Scientist: The target is a Rhodanobacteraceae protein containing an antitoxin Xre/MbcA/ParS-like toxin-binding domain. Its sequence is: MDLADNPHVKGVVQAVEAISGDRDKAVAWLQEPIATFGGKTALELVAECRTDDLLGYIQSFESGYVG

The starting binder is an antibody Fv: VH: QVQLVQSGAEVKKPGSSVKVSCKASGYFFDESSISWVRQAPGQGLEYLGIIILMFKNTNYNEKFKGRVTITADKSTSTAYMELSSLRSEDTAVYYCARGDFIPGSWKKEDAVWGQGTMVTVSS VL: DVVMTQSPLSLPVTLGQPASISCRSSQSLLDSKGKNKLYWFQQRPGQSPRRLIYEASNRSSGVPDRFSGSGSGTDFTLKISRVEAEDVGVYYCMQNYGKLVTFGQGTKLEIK

In silico complex, binder last:
Amino acid sequence: MDLADNPHVKGVVQAVEAISGDRDKAVAWLQEPIATFGGKTALELVAECRTDDLLGYIQSFESGYVG
Amino acid sequence: QVQLVQSGAEVKKPGSSVKVSCKASGYFFDESSISWVRQAPGQGLEYLGIIILMFKNTNYNEKFKGRVTITADKSTSTAYMELSSLRSEDTAVYYCARGDFIPGSWKKEDAVWGQGTMVTVSS
Amino acid sequence: DVVMTQSPLSLPVTLGQPASISCRSSQSLLDSKGKNKLYWFQQRPGQSPRRLIYEASNRSSGVPDRFSGSGSGTDFTLKISRVEAEDVGVYYCMQNYGKLVTFGQGTKLEIK
């Protein structure tokens, strides 16, 4: 299965792109280790059915521009 | 304990540049954002821009676009704001501030501000 | 750009009395999720700003319950139920709804 066609992955990409303004950077980020999640990547979290936790983490950046 | 510690005061001549540092400790720097705000003497707060480290993204106040550059060095957990072509109107205290996300819990916590860096532009 | 207008700009208050600061935005700050992207900051003399209220009405951690925020859309209020000496400083509202973060002019709270 192409992960780019996974609706959960698409939702994560859309959430990151809303912050970054760059879809290619958002897609590249999917494989970055995330220390907050013990070094797991976004793709690993989606595979573990943890997309809601991941989206909550991503959305926290939007609310904290100045603090 | 989360802290943002800024570099010391600067006295600069018009036309030069200044680069203010903001060293973070006590959290996962790479998973944060750092914004920059300034305050001229006796005046209010003015937003300069932000770097979102997780996604390698920067956004600037259009007023300063072309003169302000915000960067970061992950190896030293330090953000930088550089303002070029300085004028006397740029005399201000410059603050860095971290956004209000919480690594590991995604709960909101208090924003953290640096102590401020006075930049004086005079001939 | 979203213009933030505070009133009053100067607020002398007797210790123990209430204080109220108004903030009006040039456009609605209510987002599609029902959150007002309006924030209140306090700056004590000689210190960095600190956030008091996020999303119009939520107190930040460590902020005394005598501080409260209210309002929606374009009209917002910060209230201090009983002013204490430590409350002296400048209060700013800030919006994070538009493309550019903007602040109100500030309200200087003084003990008279």

Where do they meet?

Colleague: Numbering each chain sequentially, the VH loops lie against target helices bearing Trp29, Tyr57 and Phe61, and against the loop around Thr36. The target's tail, Ser63 to Gly67, reaches between VH and VL. All structures here are computed, and every effect on binding comes from calculation rather than experiment.

Scientist: In the first trial, does VH E31D gain or lose affinity relative to the parent sequence, meaning the best design so far?

Colleague: Neither, by prediction, so it is not kept. In CDR-H1, both acids touch target Ala35 and hydrogen-bond to Thr36 and the Ala35 and Thr36 backbone. The bond to target Tyr57 now comes from the binder's backbone, so the shorter aspartate seems to do much the same job.

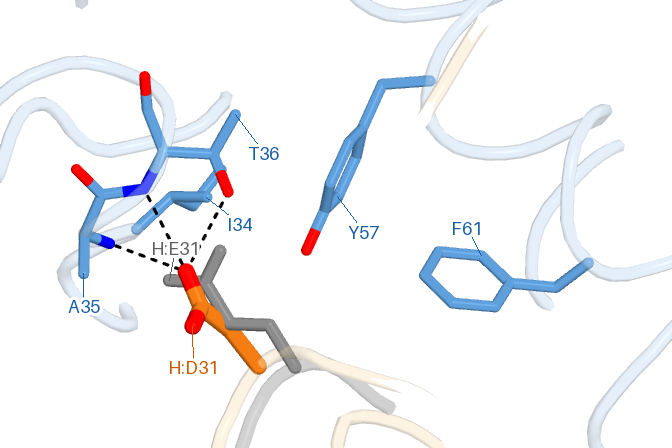
VH E31D, with the old side chain gray, the new one orange, and target Ile34, Ala35, Thr36, Tyr57 and Phe61 blue. These views use one predicted model apiece and draw its polar contacts as dashes; some don't hold up in repeat predictions, and the text doesn't count them.

Scientist: Is binding impaired by VL K37R?

Colleague: No, predicted binding is preserved, and the parent sequence stands. This CDR-L1 lysine has no lasting target contact, and arginine only grazes target Ser63, apparently too lightly to matter.

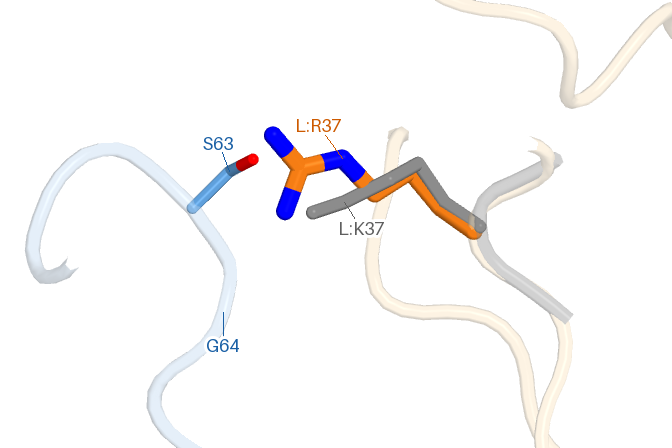
VL K37R near target Ser63 and Gly64, with the old binder overlaid on the new pose.

Scientist: Would you call VH I50F beneficial, detrimental or neutral?

Colleague: Neutral in the model, so isoleucine stays. It rests against target Tyr65 from CDR-H2, whereas phenylalanine lies on Ser63 and Gly64. VH Ile52 gains target Phe61, but VH Met54 loses Tyr57 and VL Val101 loses Val66. The gains and losses plausibly cancel.

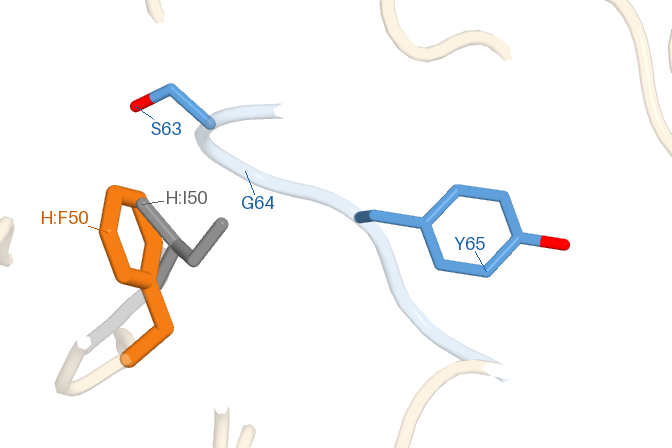
VH I50F with target Ser63, Gly64 and Tyr65.

Scientist: If the VH W106G variant were made, would it lose grip?

Colleague: No, its expected grip stays about the same. The CDR-H3 tryptophan covers target Phe37, Asp53 and Tyr57, while glycine keeps no stable contact. The contacts don't explain why losing so large a ring costs so little. Tryptophan remains.

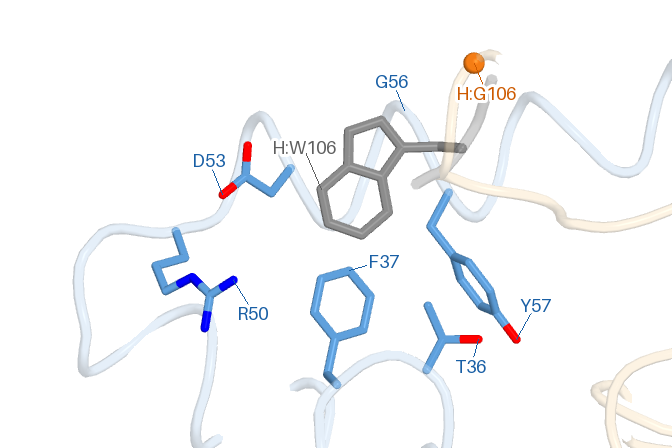
VH W106G with target residues including Phe37, Asp53 and Tyr57.

Scientist: Could VL N96I give a tighter hold?

Colleague: No, the modelled hold is similar, and it is not adopted. In CDR-L3, isoleucine keeps asparagine's contact with target Tyr65 and adds Ser63. However, VH Ile50 leaves target Tyr65 and VL Val101 leaves Val66, which may offset the addition.

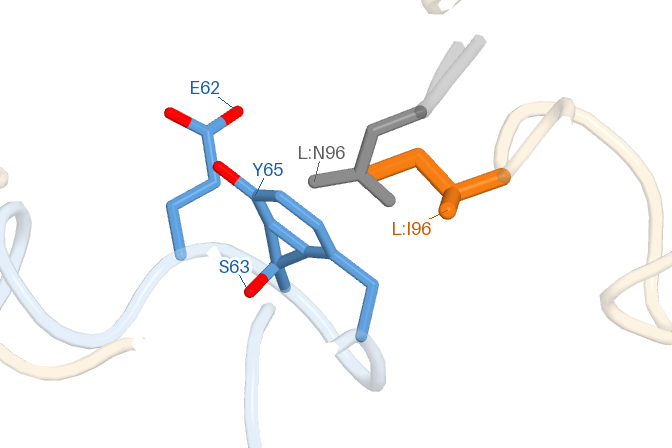
VL N96I with target Glu62, Ser63 and Tyr65.

Scientist: True or false: VH M54P makes a weaker binder.

Colleague: False, it is predicted to bind more strongly and enters the parent sequence. The CDR-H2 methionine touches target Trp29, Tyr57 and Phe61. Proline keeps Phe61 and makes a backbone hydrogen bond to Trp29, while VH Ile52 also reaches Phe61. Proline restricts the backbone, which may settle the loop into a shape suited to these aromatic rings.

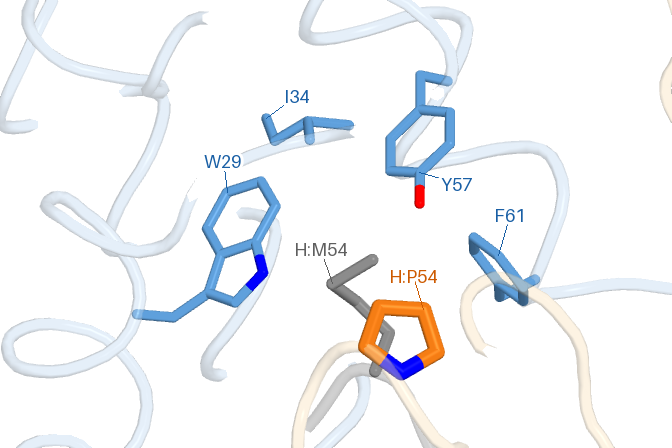
VH M54P with target Trp29, Ile34, Tyr57 and Phe61.

Scientist: Does VL N96D gain or lose affinity against that parent sequence?

Colleague: It gains predicted affinity and is carried forward. Asparagine simply leans on target Tyr65; aspartate touches Ser63 and hydrogen-bonds to the backbone of Gly64 and Tyr65. VL Lys37 also gains a hydrogen bond to target Ser63. A carboxylate is a good acceptor for exposed backbone NH groups, which may be why it helps where isoleucine does not.

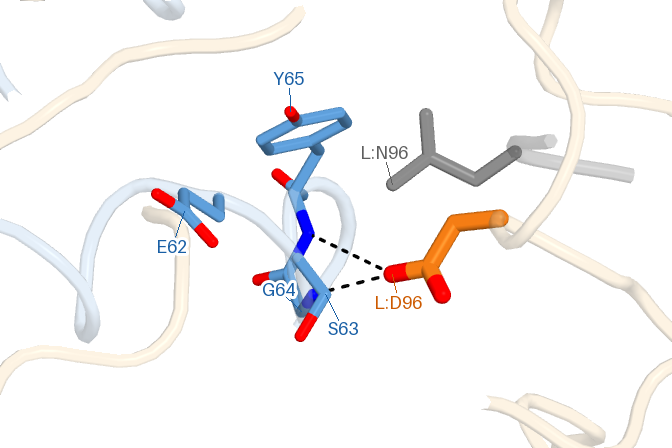
VL N96D with target Glu62, Ser63, Gly64 and Tyr65.

Scientist: With both substitutions in place, is binding impaired by VH E31D?

Colleague: Not at all; computed binding is enhanced, and it is kept. Aspartate preserves glutamate's hydrogen bonds to target Ala35, Thr36 and Tyr57, and trades contact with Ile34 for packing against Tyr57. VH Phe28 also settles onto target Ala35 and Thr36. The shorter side chain may draw CDR-H1 closer in this setting. A substitution that is neutral in one background can help in another.

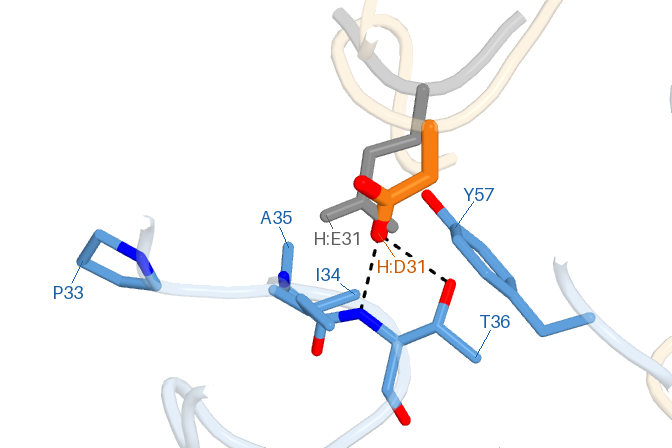
VH E31D with target Pro33, Ile34, Ala35, Thr36 and Tyr57.

Scientist: Choose a label for VH D100R: beneficial, detrimental or neutral.

Colleague: Detrimental, by prediction, so aspartate stays. This CDR-H3 residue sits against target Gly64, and their backbones share a hydrogen bond. Arginine holds no persistent contact, and VL Lys37 loses its packing against target Ser63. Because the lost bond is between backbones, the bulk or reversed charge probably acts by displacing the loop.

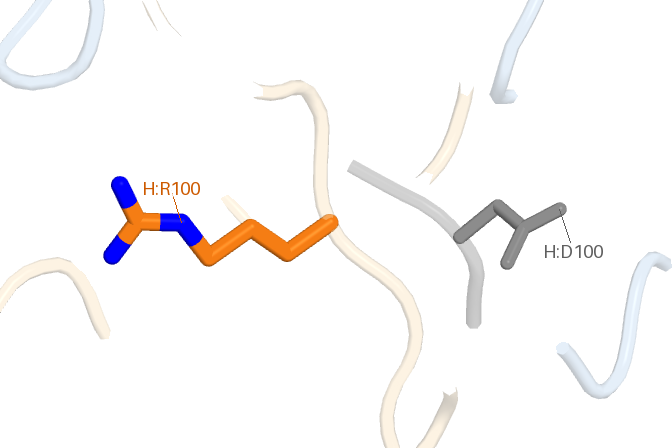
VH D100R, with the old binder overlaid on the new pose and no target residue near enough to draw.

Scientist: Would a VL V101L variant lose grip?

Colleague: No, its modelled grip is much the same, and valine stays. Valine in CDR-L3 only brushes target Tyr65 and Val66, and the longer leucine meets both fully. Yet VH Tyr47 loses target Val66, so one hydrophobic contact seems to replace another.

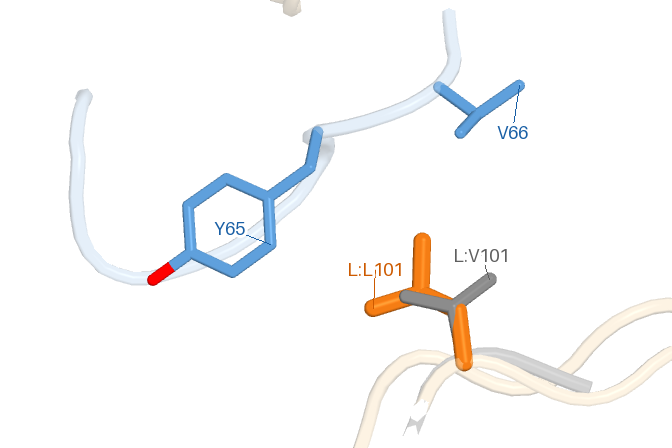
VL V101L with target Tyr65 and Val66.

Scientist: Could VH S35F tighten the hold?

Colleague: No, the predicted hold is looser, and serine is retained. This CDR-H1 serine hydrogen-bonds to the backbone of target Tyr65. Phenylalanine gives up that bond to press against Tyr65 and Val66. Nearby, VH Val37 loses target Val66, VH Ile50 shifts from Tyr65 to Gly64, and the bond to target Ser63 passes from VL Lys37 to VL Asp96. The ring probably crowds a space suited to a small polar group.

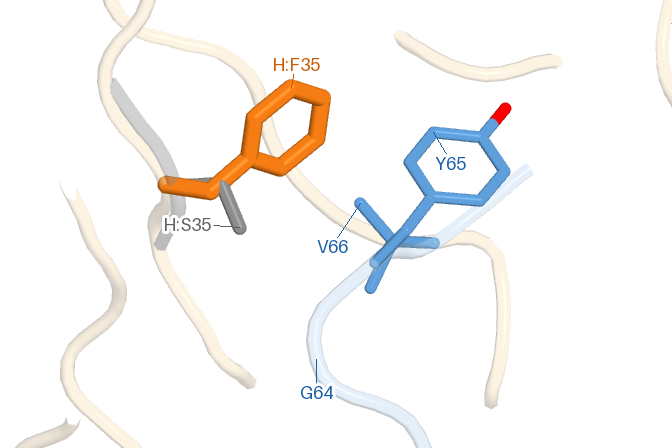
VH S35F with target Gly64, Tyr65 and Val66.

Scientist: True or false: VH F55E weakens binding.

Colleague: True, predicted binding is far weaker, so it is dropped. The CDR-H2 phenylalanine nestles among target Val16, Ile19, Trp29, Ile58 and Phe61. The glutamate variant cannot be placed reliably, so its contacts are uncertain. The likely cost is losing the ring and offering a charge to a hydrophobic pocket.

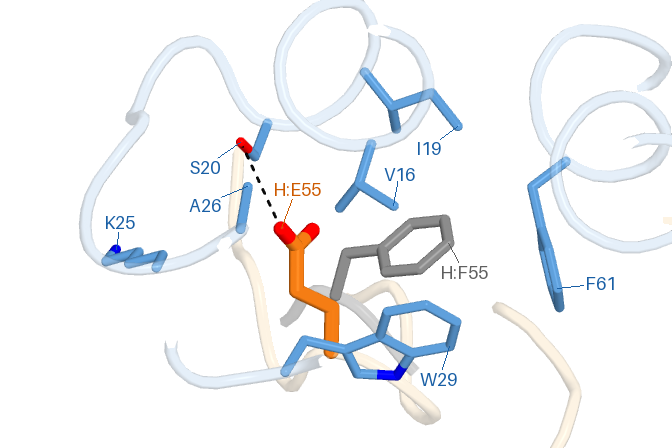
VH F55E with target residues including Val16, Ile19, Trp29 and Phe61.

Scientist: Does affinity rise or fall with VL Y39L?

Colleague: Computed affinity hardly moves, so tyrosine stays. From CDR-L1 it touches target Gly64 and hydrogen-bonds to its backbone, whereas leucine just skims Val66. VH Ser35 gains target Val66, but VH Asn57 loses Ser20, VL Lys37 loses packing against Ser63, and VL Asp96 loses its bond to Tyr65. The contacts don't account for this tolerance.

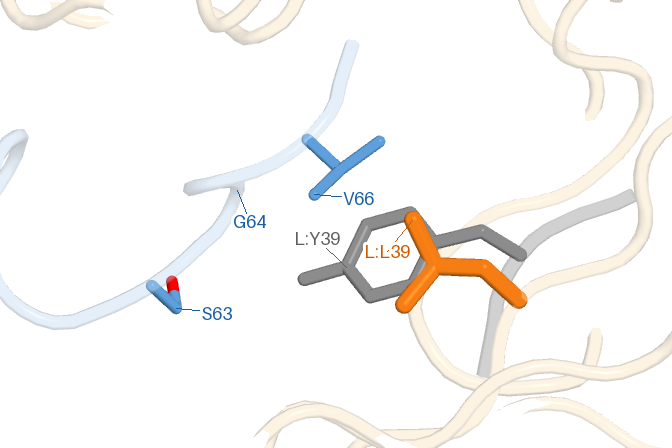
VL Y39L with target Ser63, Gly64 and Val66.

Scientist: Does VH G104S impair binding?

Colleague: No, it is expected to be preserved, and glycine remains. This CDR-H3 position swaps a glancing contact with target Tyr57 for one with Thr36. VH Ile102 gains target Ser60 and VH Trp106 gains Tyr57, without evident benefit.

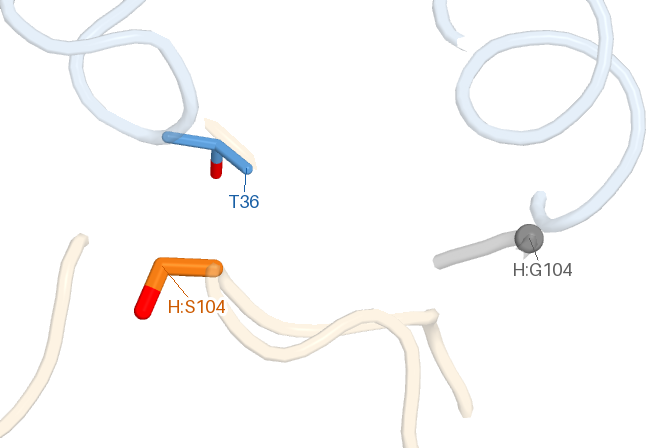
VH G104S near target Thr36, with the old binder overlaid on the new pose.

Scientist: Is VH S105G beneficial, detrimental or neutral?

Colleague: Neutral, as modelled, leaving the parent sequence unchanged. Neither residue engages the target consistently from this CDR-H3 position, so removing the hydroxyl presumably takes little away.

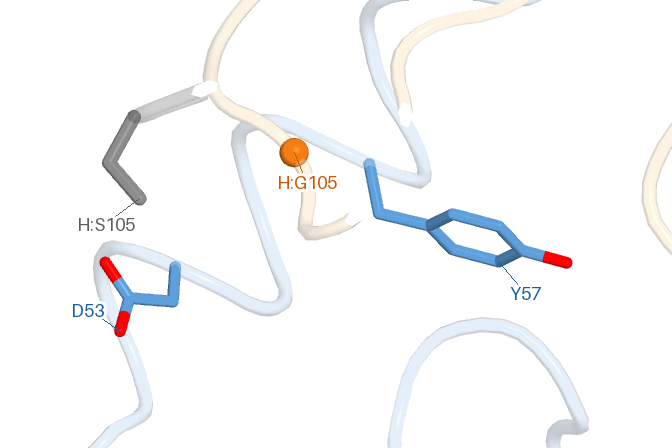
VH S105G with target Asp53 and Tyr57, the old binder overlaid on the new pose.

Scientist: Could VL K37R give the current parent sequence a tighter hold?

Colleague: Yes, a tighter hold is predicted, and it is adopted. Lysine by now touches and hydrogen-bonds to target Ser63. Arginine still lies against Ser63 but bonds to the Glu62 backbone, while VL Asp96 loses its Ser63 contact. Arginine's longer reach suits a backbone carbonyl. Since it is neutral in the starting design, the intervening substitutions may have brought that partner within range.

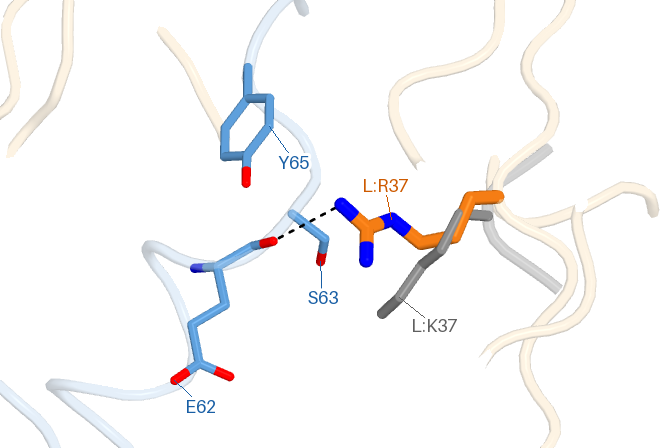
VL K37R with target Glu62, Ser63 and Tyr65.

Scientist: Would VH G104P loosen the grip?

Colleague: No, the computed grip stays similar, and it is not kept. Glycine and proline both make only faint contact with target Thr36. With serine also neutral, this position appears peripheral.

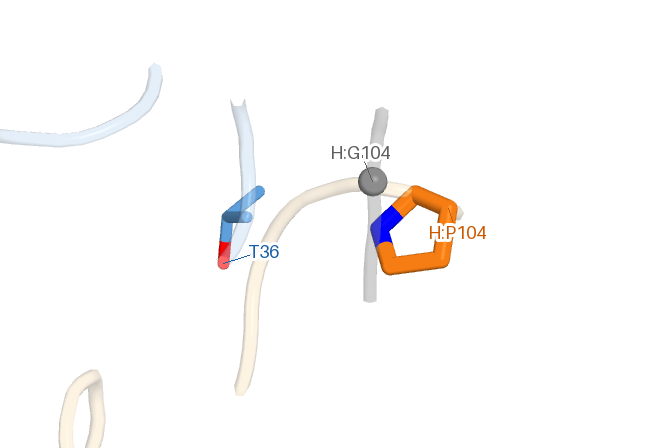
VH G104P with target Thr36.

Scientist: Which design is best overall?

Colleague: The one combining VH E31D and M54P with VL K37R and N96D. It is predicted to bind far better than the start, with a confidently modelled interface. Its sequence is: VH: QVQLVQSGAEVKKPGSSVKVSCKASGYFFDDSSISWVRQAPGQGLEYLGIIILPFKNTNYNEKFKGRVTITADKSTSTAYMELSSLRSEDTAVYYCARGDFIPGSWKKEDAVWGQGTMVTVSS VL: DVVMTQSPLSLPVTLGQPASISCRSSQSLLDSKGKNRLYWFQQRPGQSPRRLIYEASNRSSGVPDRFSGSGSGTDFTLKISRVEAEDVGVYYCMQDYGKLVTFGQGTKLEIK

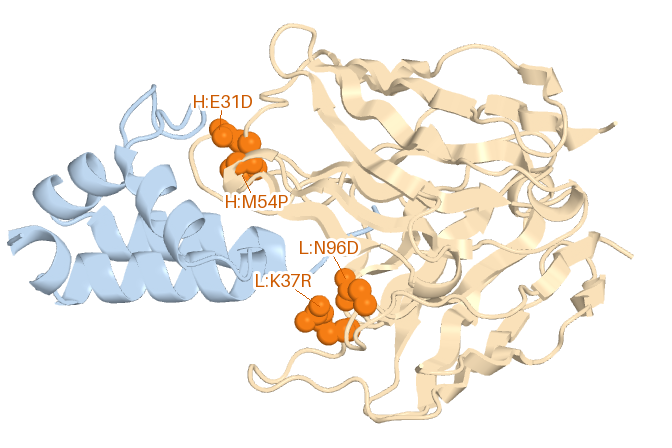
The final complex, with the target pale blue, the binder pale orange, and side chains that differ from the start as orange spheres.

Scientist: So what does this target want from a binder?

Colleague: On the helices, the predictions favor a hydrophobic anchor: VH Phe55 in the target pocket formed by Val16, Ile19, Trp29, Ile58 and Phe61, with proline beside it at VH 54. At the target's Ala35 and Thr36 loop, they favor a short acid at VH 31, though its advantage appears only with VH Pro54 and VL Asp96 present.

Along the tail, they favor partners for the target's exposed backbone: a small hydroxyl at VH 35, aspartate at VL 96 and VH 100, and, once the other substitutions are in, arginine at VL 37 reaching Glu62. Framework aromatics, VH Tyr47, VH Trp113 and VL Phe41, surround target Val66, though no trial tests them.

The changes to avoid are an acid in the hydrophobic pocket, a bulky ring at VH 35 and arginine at VH 100. Extra hydrophobic contact from VH 50, VL 96 or VL 101 brings no predicted gain, and VH 104 to 106 and VL 39 tolerate the substitutions tried, so a visible contact is not always an important one.